# Substitutions in a minibinder against a Micrurus rotatin domain protein

The target was the Rotatin N-terminal domain-containing protein from Micrurus.

Target sequence: MLAIAWIKLLLNLSFGEDGQQMIVKLNGGLDQLIEMARYKHRNSPDMILLILHNICFSPANKPKILANDKAVVLLSACLESDSLAARRIGASAIWALLHNYQKAKVTLKNPSLKRRVDEAFMSEKKCLQQPQEGQEKTYHIKCLETLVQLLSS

Starting binder sequence: DDDDDDDDPETKKLKKEVLKLALKAFKKYDGDISEKELKKIIRKALDGGNEYEFRDVLEEILEED

The two are predicted to dock like this:
Amino acid sequence: MLAIAWIKLLLNLSFGEDGQQMIVKLNGGLDQLIEMARYKHRNSPDMILLILHNICFSPANKPKILANDKAVVLLSACLESDSLAARRIGASAIWALLHNYQKAKVTLKNPSLKRRVDEAFMSEKKCLQQPQEGQEKTYHIKCLETLVQLLSS
Amino acid sequence: DDDDDDDDPETKKLKKEVLKLALKAFKKYDGDISEKELKKIIRKALDGGNEYEFRDVLEEILEED
Repeated sequence: MLAIAWIKLLLNLSFGEDGQQMIVKLNGGLDQLIEMARYKHRNSPDMILLILHNICFSPANKPKILANDKAVVLLSACLESDSLAARRIGASAIWALLHNYQKAKVTLKNPSLKRRVDEAFMSEKKCLQQPQEGQEKTYHIKCLETLVQLLSS
Repeated sequence: DDDDDDDDPETKKLKKEVLKLALKAFKKYDGDISEKELKKIIRKALDGGNEYEFRDVLEEILEED
């Protein structure tokens, strides 16, 4: 029941770098967030994914997140979600892990992730060619284009 | 520069209340975070002007006991 209040607190804290680091340092905190994100019976799955997204931007967190197999799998799966919000959050989080962190390329430049990013980019571009595509989708496609480039070298 | 020096008395009081509530709430989570570090993080989060929201959420968490 009060899990939603805890999620709201963590989300508010996650918008600052110190809060991002604190969340990852909590015993079982990263694992707890990942498990909550996997159980779609939650009232606030997008809030949990946004917390995970925000913690990816802290340079101090990147080694721990990349070492967590479940975190990387979860973010990769978001690229194929039925929810545009989840697809955007996943792409942006992967970009954040790659941003200014060369060691991320060792973990994230693998054939499976590269294929998922390439496929997501092509699929989203096909949908963009339809009239009246939203600005939100345009930003998502730009993020995916950047990921295609970052994962190609 | 510490934001406490620029805050009015009511805001300073609320920030202290939120800090006390946060320390109680975070006792449930054993981790590699010292009380000093947690205080620093909470104080910095309050720079965003979210004191009432933090208090309400923290009170709800503590009522779960």

All structures and binding outcomes here were predicted by computation rather than measured.

## Round 1: F26M/I42L

F26M/I42L underperformed the starting design, the initial baseline, in silico. It replaced an aromatic ring in binder helix 1 with a flexible chain and moved a side-chain branch in helix 2. Neither design docked reliably, so contacts could not explain the difference.

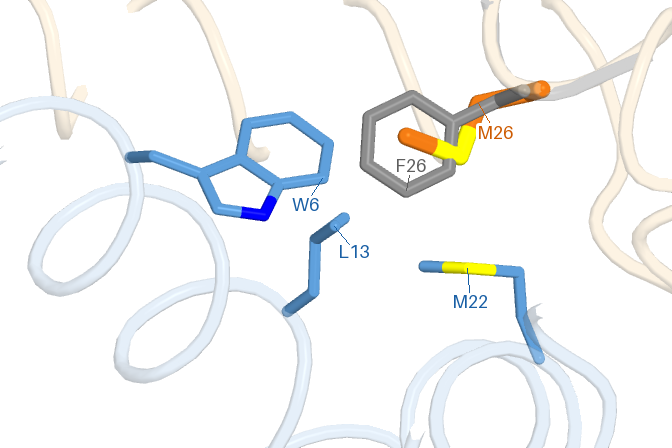
F26M near target W6, L13 and M22, with the old binder overlaid on the new pose, the old side chain gray, the new one orange and target residues blue. These views use one predicted model apiece and draw its polar contacts as dashes; some don't hold up in repeat predictions, and the text doesn't count them.

## Round 2: I42L/E53H/V57F

The predicted effect of I42L/E53H/V57F was negative. Alongside the conservative change in helix 2, helix 3 lost an acid and gained a bulky phenyl ring. The binder's placement remained uncertain.

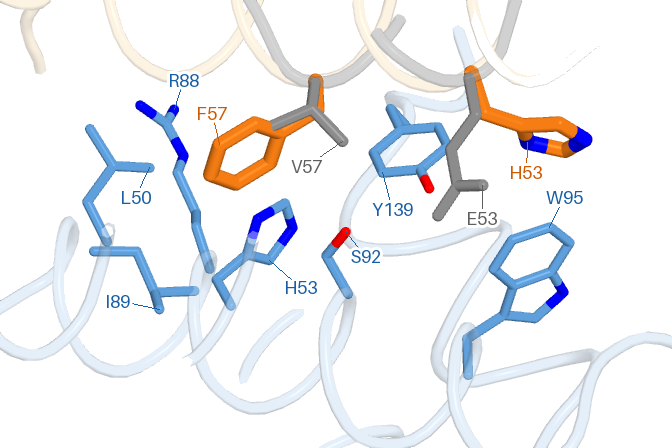
V57F and E53H with target residues including L50, W95 and Y139, the old binder overlaid on the new pose.

## Round 3: D32Q/E53D/E60I

D32Q/E53D/E60I also underperformed in silico. It neutralized a loop acid, shortened an acid in helix 3 and swapped another for a hydrophobic residue, without producing a credible binding mode.

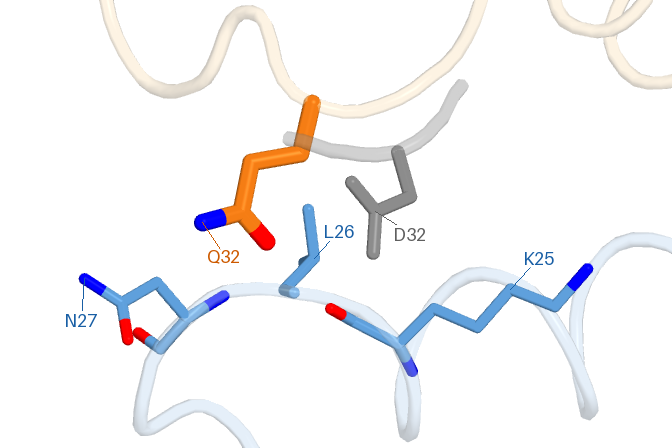
D32Q with target K25, L26 and N27, the old binder overlaid on the new pose.

## Round 4: Y29N/K44V/E60K

For Y29N/K44V/E60K, the predicted effect was negative. Helix 1 lost a ring, helix 2 lost a positive charge and a charge in helix 3 was reversed. There was still no dependable interface to interpret.

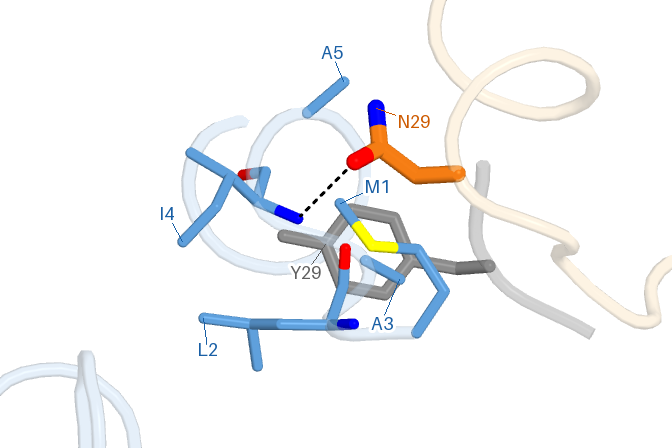
Y29N with target M1 through A5, the old binder overlaid on the new pose.

## Round 5: K44H

K44H underperformed the baseline in silico. A shorter, mostly neutral histidine in place of the helix 2 lysine left the docking unresolved.

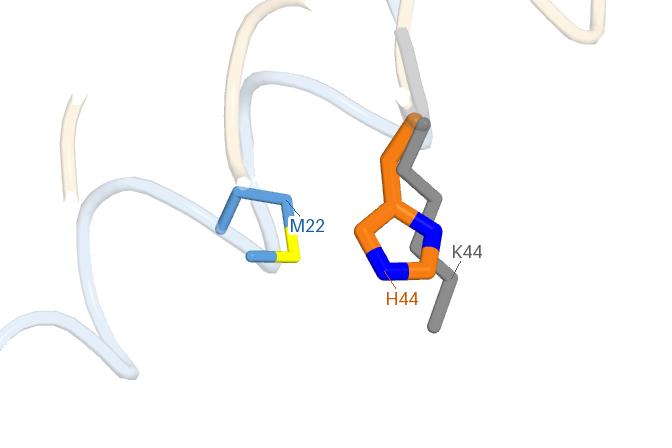
K44H with target M22, the old binder overlaid on the new pose.

## Round 6: E53V

E53V had a negative predicted effect. Trading this helix 3 acid for a small hydrophobic residue did not settle the binder on the target, and the starting design remained the baseline.

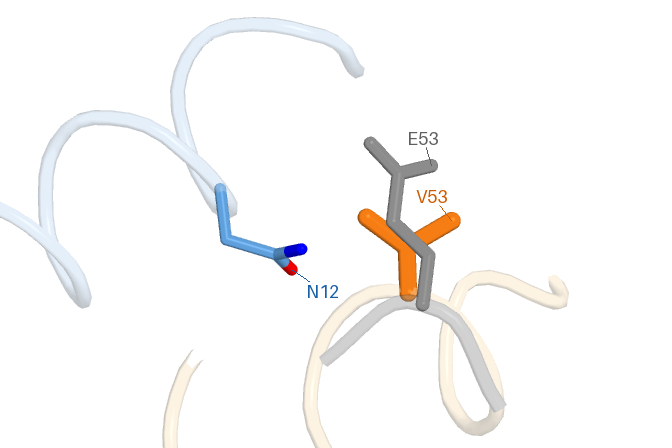
E53V with target N12, the old binder overlaid on the new pose.

## Round 7: G31A

G31A outperformed the start by a wide margin in silico and became the baseline. The binder now had a well-defined placement, although the new loop alanine only grazed target L26. Elsewhere, binder F26 lay against target W6, L9 and M22. Alanine allows fewer backbone conformations than glycine, so the gain may have come more from steadying the loop than from direct contact.

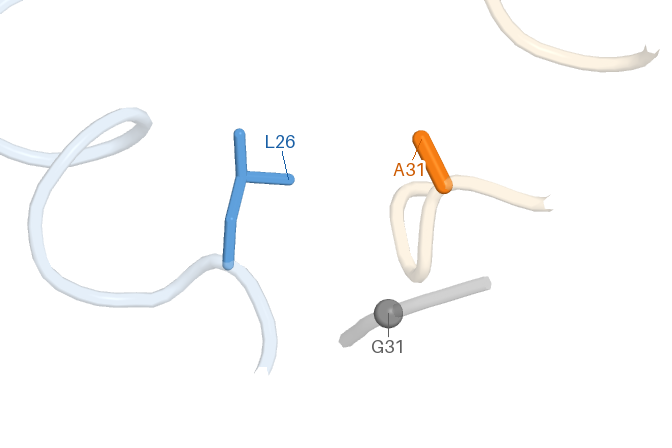
G31A with target L26, the old binder overlaid on the new pose.

## Round 8: A25V/F26L/D65Q

The predicted effect of A25V/F26L/D65Q was strongly negative, and the defined pose was lost. In the baseline, binder A25 had brushed target W6 next to the hydrophobic contacts of binder F26, while terminal D65 had made no lasting contact. The helix 1 substitutions were thus the likelier causes, but this round could not separate them.

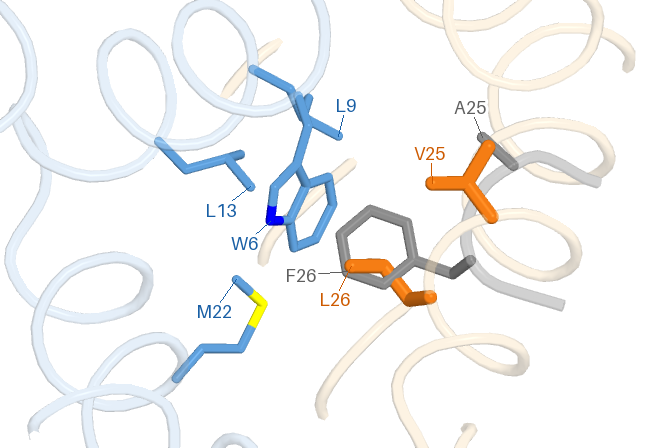
F26L and A25V with target W6, L9, L13 and M22.

## Round 9: A25V

A25V alone underperformed badly in silico. Alanine had made only marginal contact with target W6, yet replacing it was enough to make the docking unreliable. Valine is larger, β-branched and less suited to helices, so it may have disturbed how helix 1 sat in this binding mode.

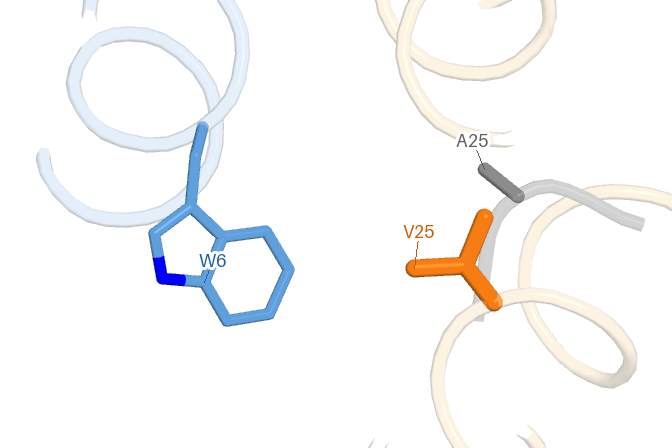
A25V with target W6.

## Round 10: Y29M/E64M

Y29M/E64M had a positive predicted effect and joined G31A in the baseline. In helix 1, Y29 had rested on target L2 and W6, and methionine kept the W6 contact. In helix 3, E64 had skimmed target A3 and A5, whereas M64 packed against A3. An uncharged, flexible chain plausibly suited this nonpolar patch better than an acid, though neither substitution was tested alone.

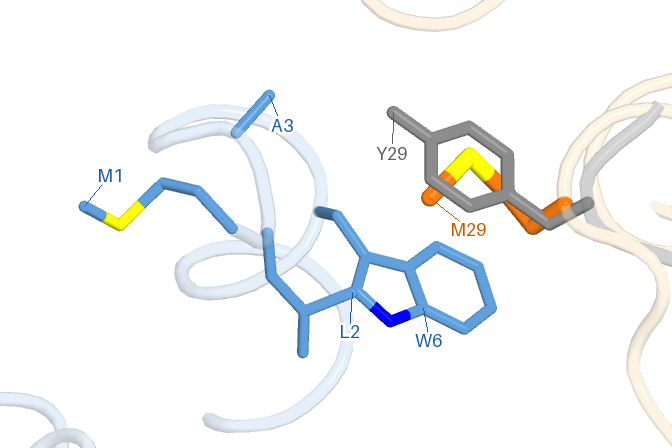
Y29M with target M1, L2, A3 and W6.

## Round 11: F26L

On its own, F26L greatly underperformed the new baseline in silico. Phenylalanine had spanned target W6, L9 and M22, and with leucine the binder could no longer be placed with confidence. This version of the interface apparently depended on the reach or flat surface of the ring.

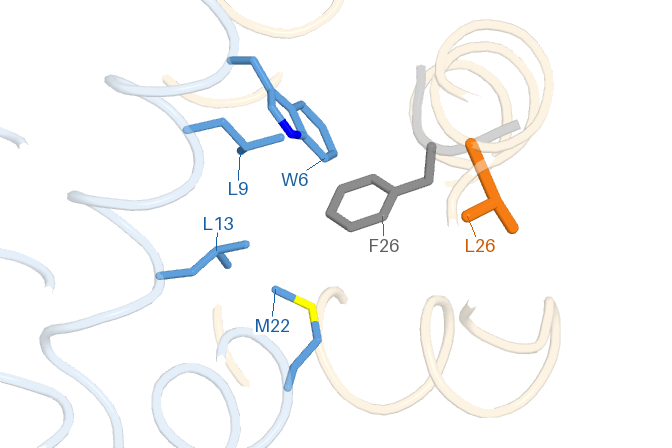
F26L with target W6, L9, L13 and M22.

## Round 12: G49F

The predicted effect of G49F was negative. The loop glycine had made no consistent contact, while phenylalanine lay against target K8 and L9, with the binder in a different pose. The added contact did not explain the decline; repositioning may have cost more than the ring supplied in this sequence.

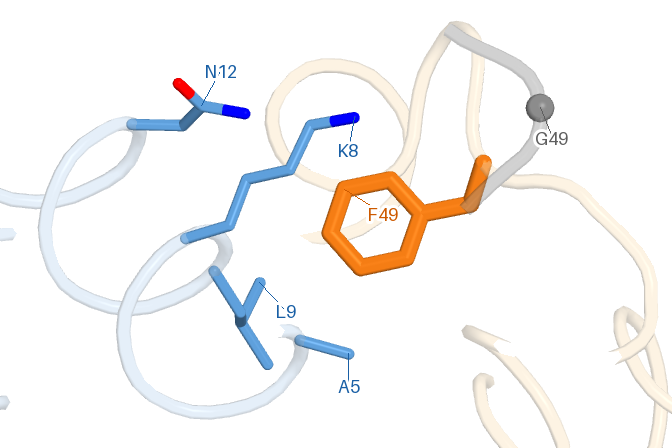
G49F with target A5, K8, L9 and N12, the old binder overlaid on the new pose.

## Round 13: A25V

Repeated on the round 10 baseline, A25V again underperformed heavily in silico. Alanine had no stable target contact here, and valine just reached target W6. Binder F26 gained contact with target L26, but binder I42 left target L13, and binder E53 lost its hydrogen bond to target N12. The extra bulk seemed to have consequences as far away as helices 2 and 3.

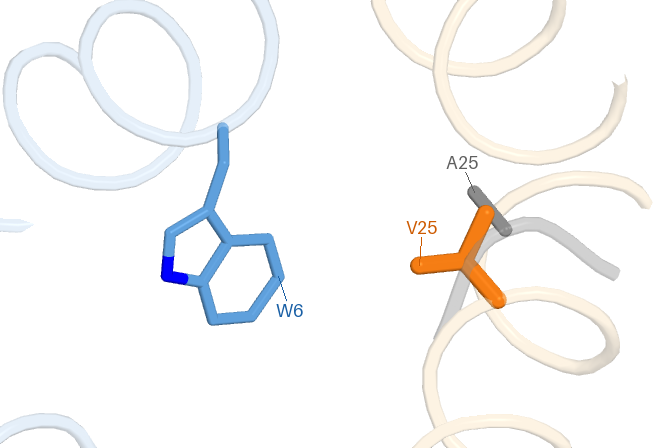
A25V with target W6.

## Round 14: I33N/I41R

I33N/I41R had a large negative predicted effect. Binder I33, in a loop, and I41, in helix 2, had both pressed against target M22, with I41 also meeting target D18. Although arginine could in principle pair with that aspartate, the variant had no trustworthy pose. Polar replacements probably removed useful hydrophobic cover from M22, but their separate effects were unknown.

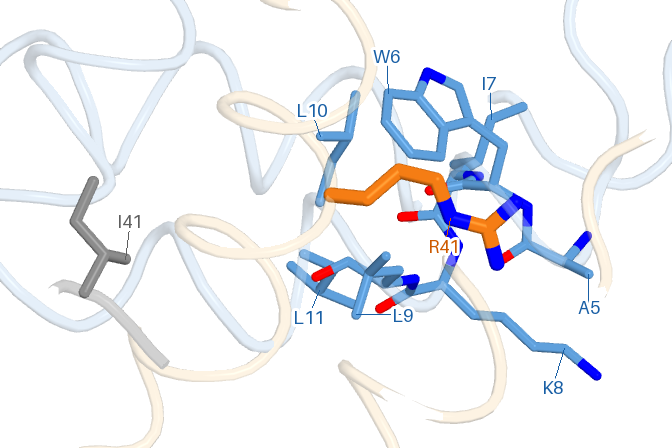
I41R with target A5 through L11, the variant overlaid on the earlier design's pose.

## Round 15: A25V/G49F

The predicted effect of A25V/G49F was roughly neutral, and the baseline was kept. Neither original residue had steadily engaged the target. In a different pose, binder V25 lightly touched target L26, and binder F49 covered target A5, K8 and L9. Each substitution had been harmful alone, which suggested that the altered pose accommodated them better as a pair.

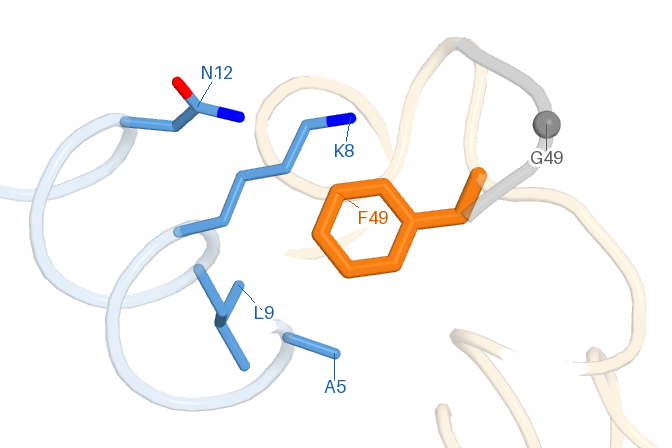
G49F with target A5, K8, L9 and N12, the old binder overlaid on the new pose.

## Round 16: D1S/L58I/I61S

D1S/L58I/I61S underperformed sharply in silico, leaving the binder's placement uncertain. Binder D1 had made no persistent contact, but in helix 3, L58 had met target L9, and I61 had sat against target A5, W6 and L9. A small polar serine and a differently branched isoleucine likely disrupted that hydrophobic fit, though no single substitution could be blamed.

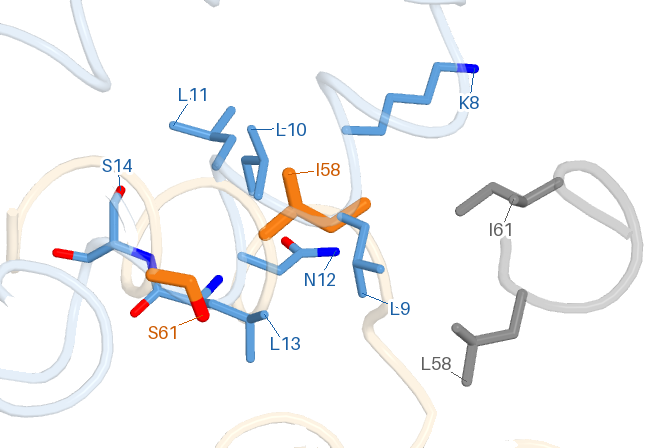
I61S and L58I with target K8 through S14, the variant overlaid on the earlier design's pose.

## Round 17: D30G/I41M/G49F

D30G/I41M/G49F outperformed the baseline in silico, and all three substitutions were carried forward. Binder D30 had formed a backbone hydrogen bond to target N27, whereas glycine only brushed target K25, L26 and N27. Binder M41 kept the contact with target D18 and exchanged target M22 for L13. Binder F49 added packing against target A5, K8 and L9.

The pose shifted, and binder F26 also reached target L10, L13 and L26. In exchange, binder K40 lost its salt bridge to target D18, I42 its contact with target L13, and E53 its hydrogen bond to target N12. Broader hydrophobic packing may have outweighed those losses. Since G49F alone had underperformed, the gain appeared to require at least one of its partners.

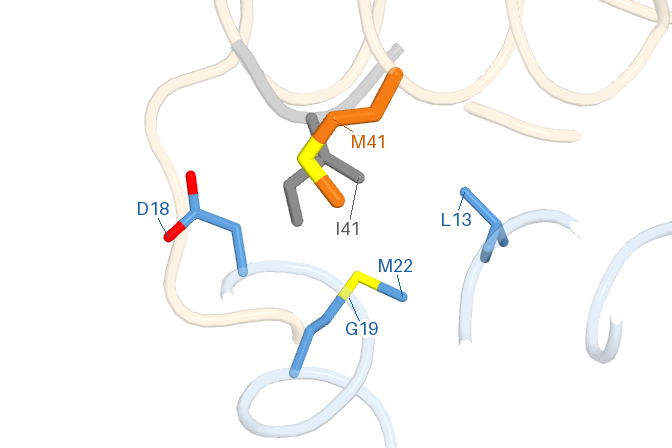
I41M with target L13, D18, G19 and M22.

## Round 18: F26L/V57L

F26L/V57L about matched the new baseline in silico and was not adopted. Leucine at binder position 26 retained target W6 and L26 but gave up target L9, L10, L13 and M22. In helix 3, L57 kept valine's contacts with target A5 and W6 and added L9. Meanwhile, binder L46 lost contact with target L9, and binder E53 its packing on target A5. The contacts did not readily explain why so much loss was tolerated.

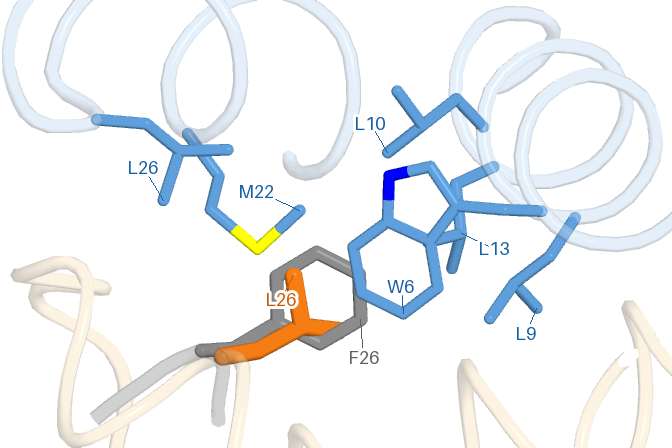
F26L with target W6, L9, L10, L13, M22 and L26.

## Round 19: F26L/E63A

F26L/E63A had an essentially neutral predicted effect, and the baseline stood. Leucine again kept only target W6 and L26, while binder position 63 in helix 3 had no steady contact before or after. V57L was therefore not required for tolerating F26L. The contrast with round 11 suggested that the remodelled interface relied less on this ring.

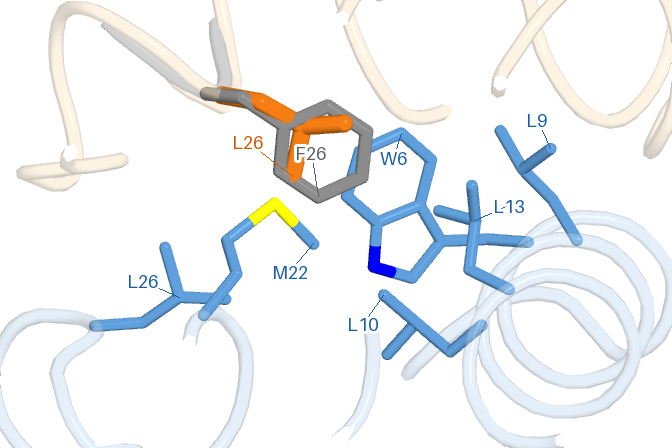
F26L with target W6, L9, L10, L13, M22 and L26.

## The final design

The best design came from round 17 and carried Y29M/D30G/G31A/I41M/G49F/E64M. It far outperformed the start in silico and had a confidently predicted interface.

Final binder sequence: DDDDDDDDPETKKLKKEVLKLALKAFKKMGADISEKELKKMIRKALDGFNEYEFRDVLEEILEMD

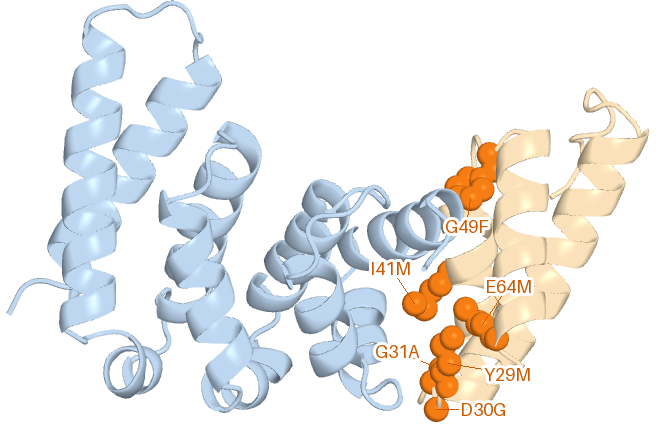
The whole final complex, with the target pale blue, the binder pale orange and side chains that differ from the start as orange spheres.

## What this target wants from a binder

The predictions favored broad hydrophobic coverage of the helices near the target's N-terminus. Binder F26 spanned target W6, L9, L10, L13, M22 and L26, while binder M29, V57, I61 and M64 gathered around target W6. Binder A31 and I33 covered target M22, binder M41 and A45 met target L13, and binder L46 and F49 lay on target L9. Alanine rather than glycine at position 31 was the only gain traced to a single substitution; the others came in groups.

Polar contacts complemented this modelled core. Binder E53 formed a salt bridge with target K8, and binder D56 and E60 hydrogen-bonded to the backbone of target A5 and A3, respectively. The binder backbone at M29 and A45 bonded to target N27 and N12. Binder E37 remained near the like-charged target D18, a possible liability that went untested.

The predictions favored keeping alanine at position 25 and nonpolar side chains at 33, 41 and 61, although the evidence against polar residues there came from combined substitutions. They disfavored valine at 25 without F49, phenylalanine at 49 without accompanying changes, and leucine at 26 until the wider hydrophobic interface was in place.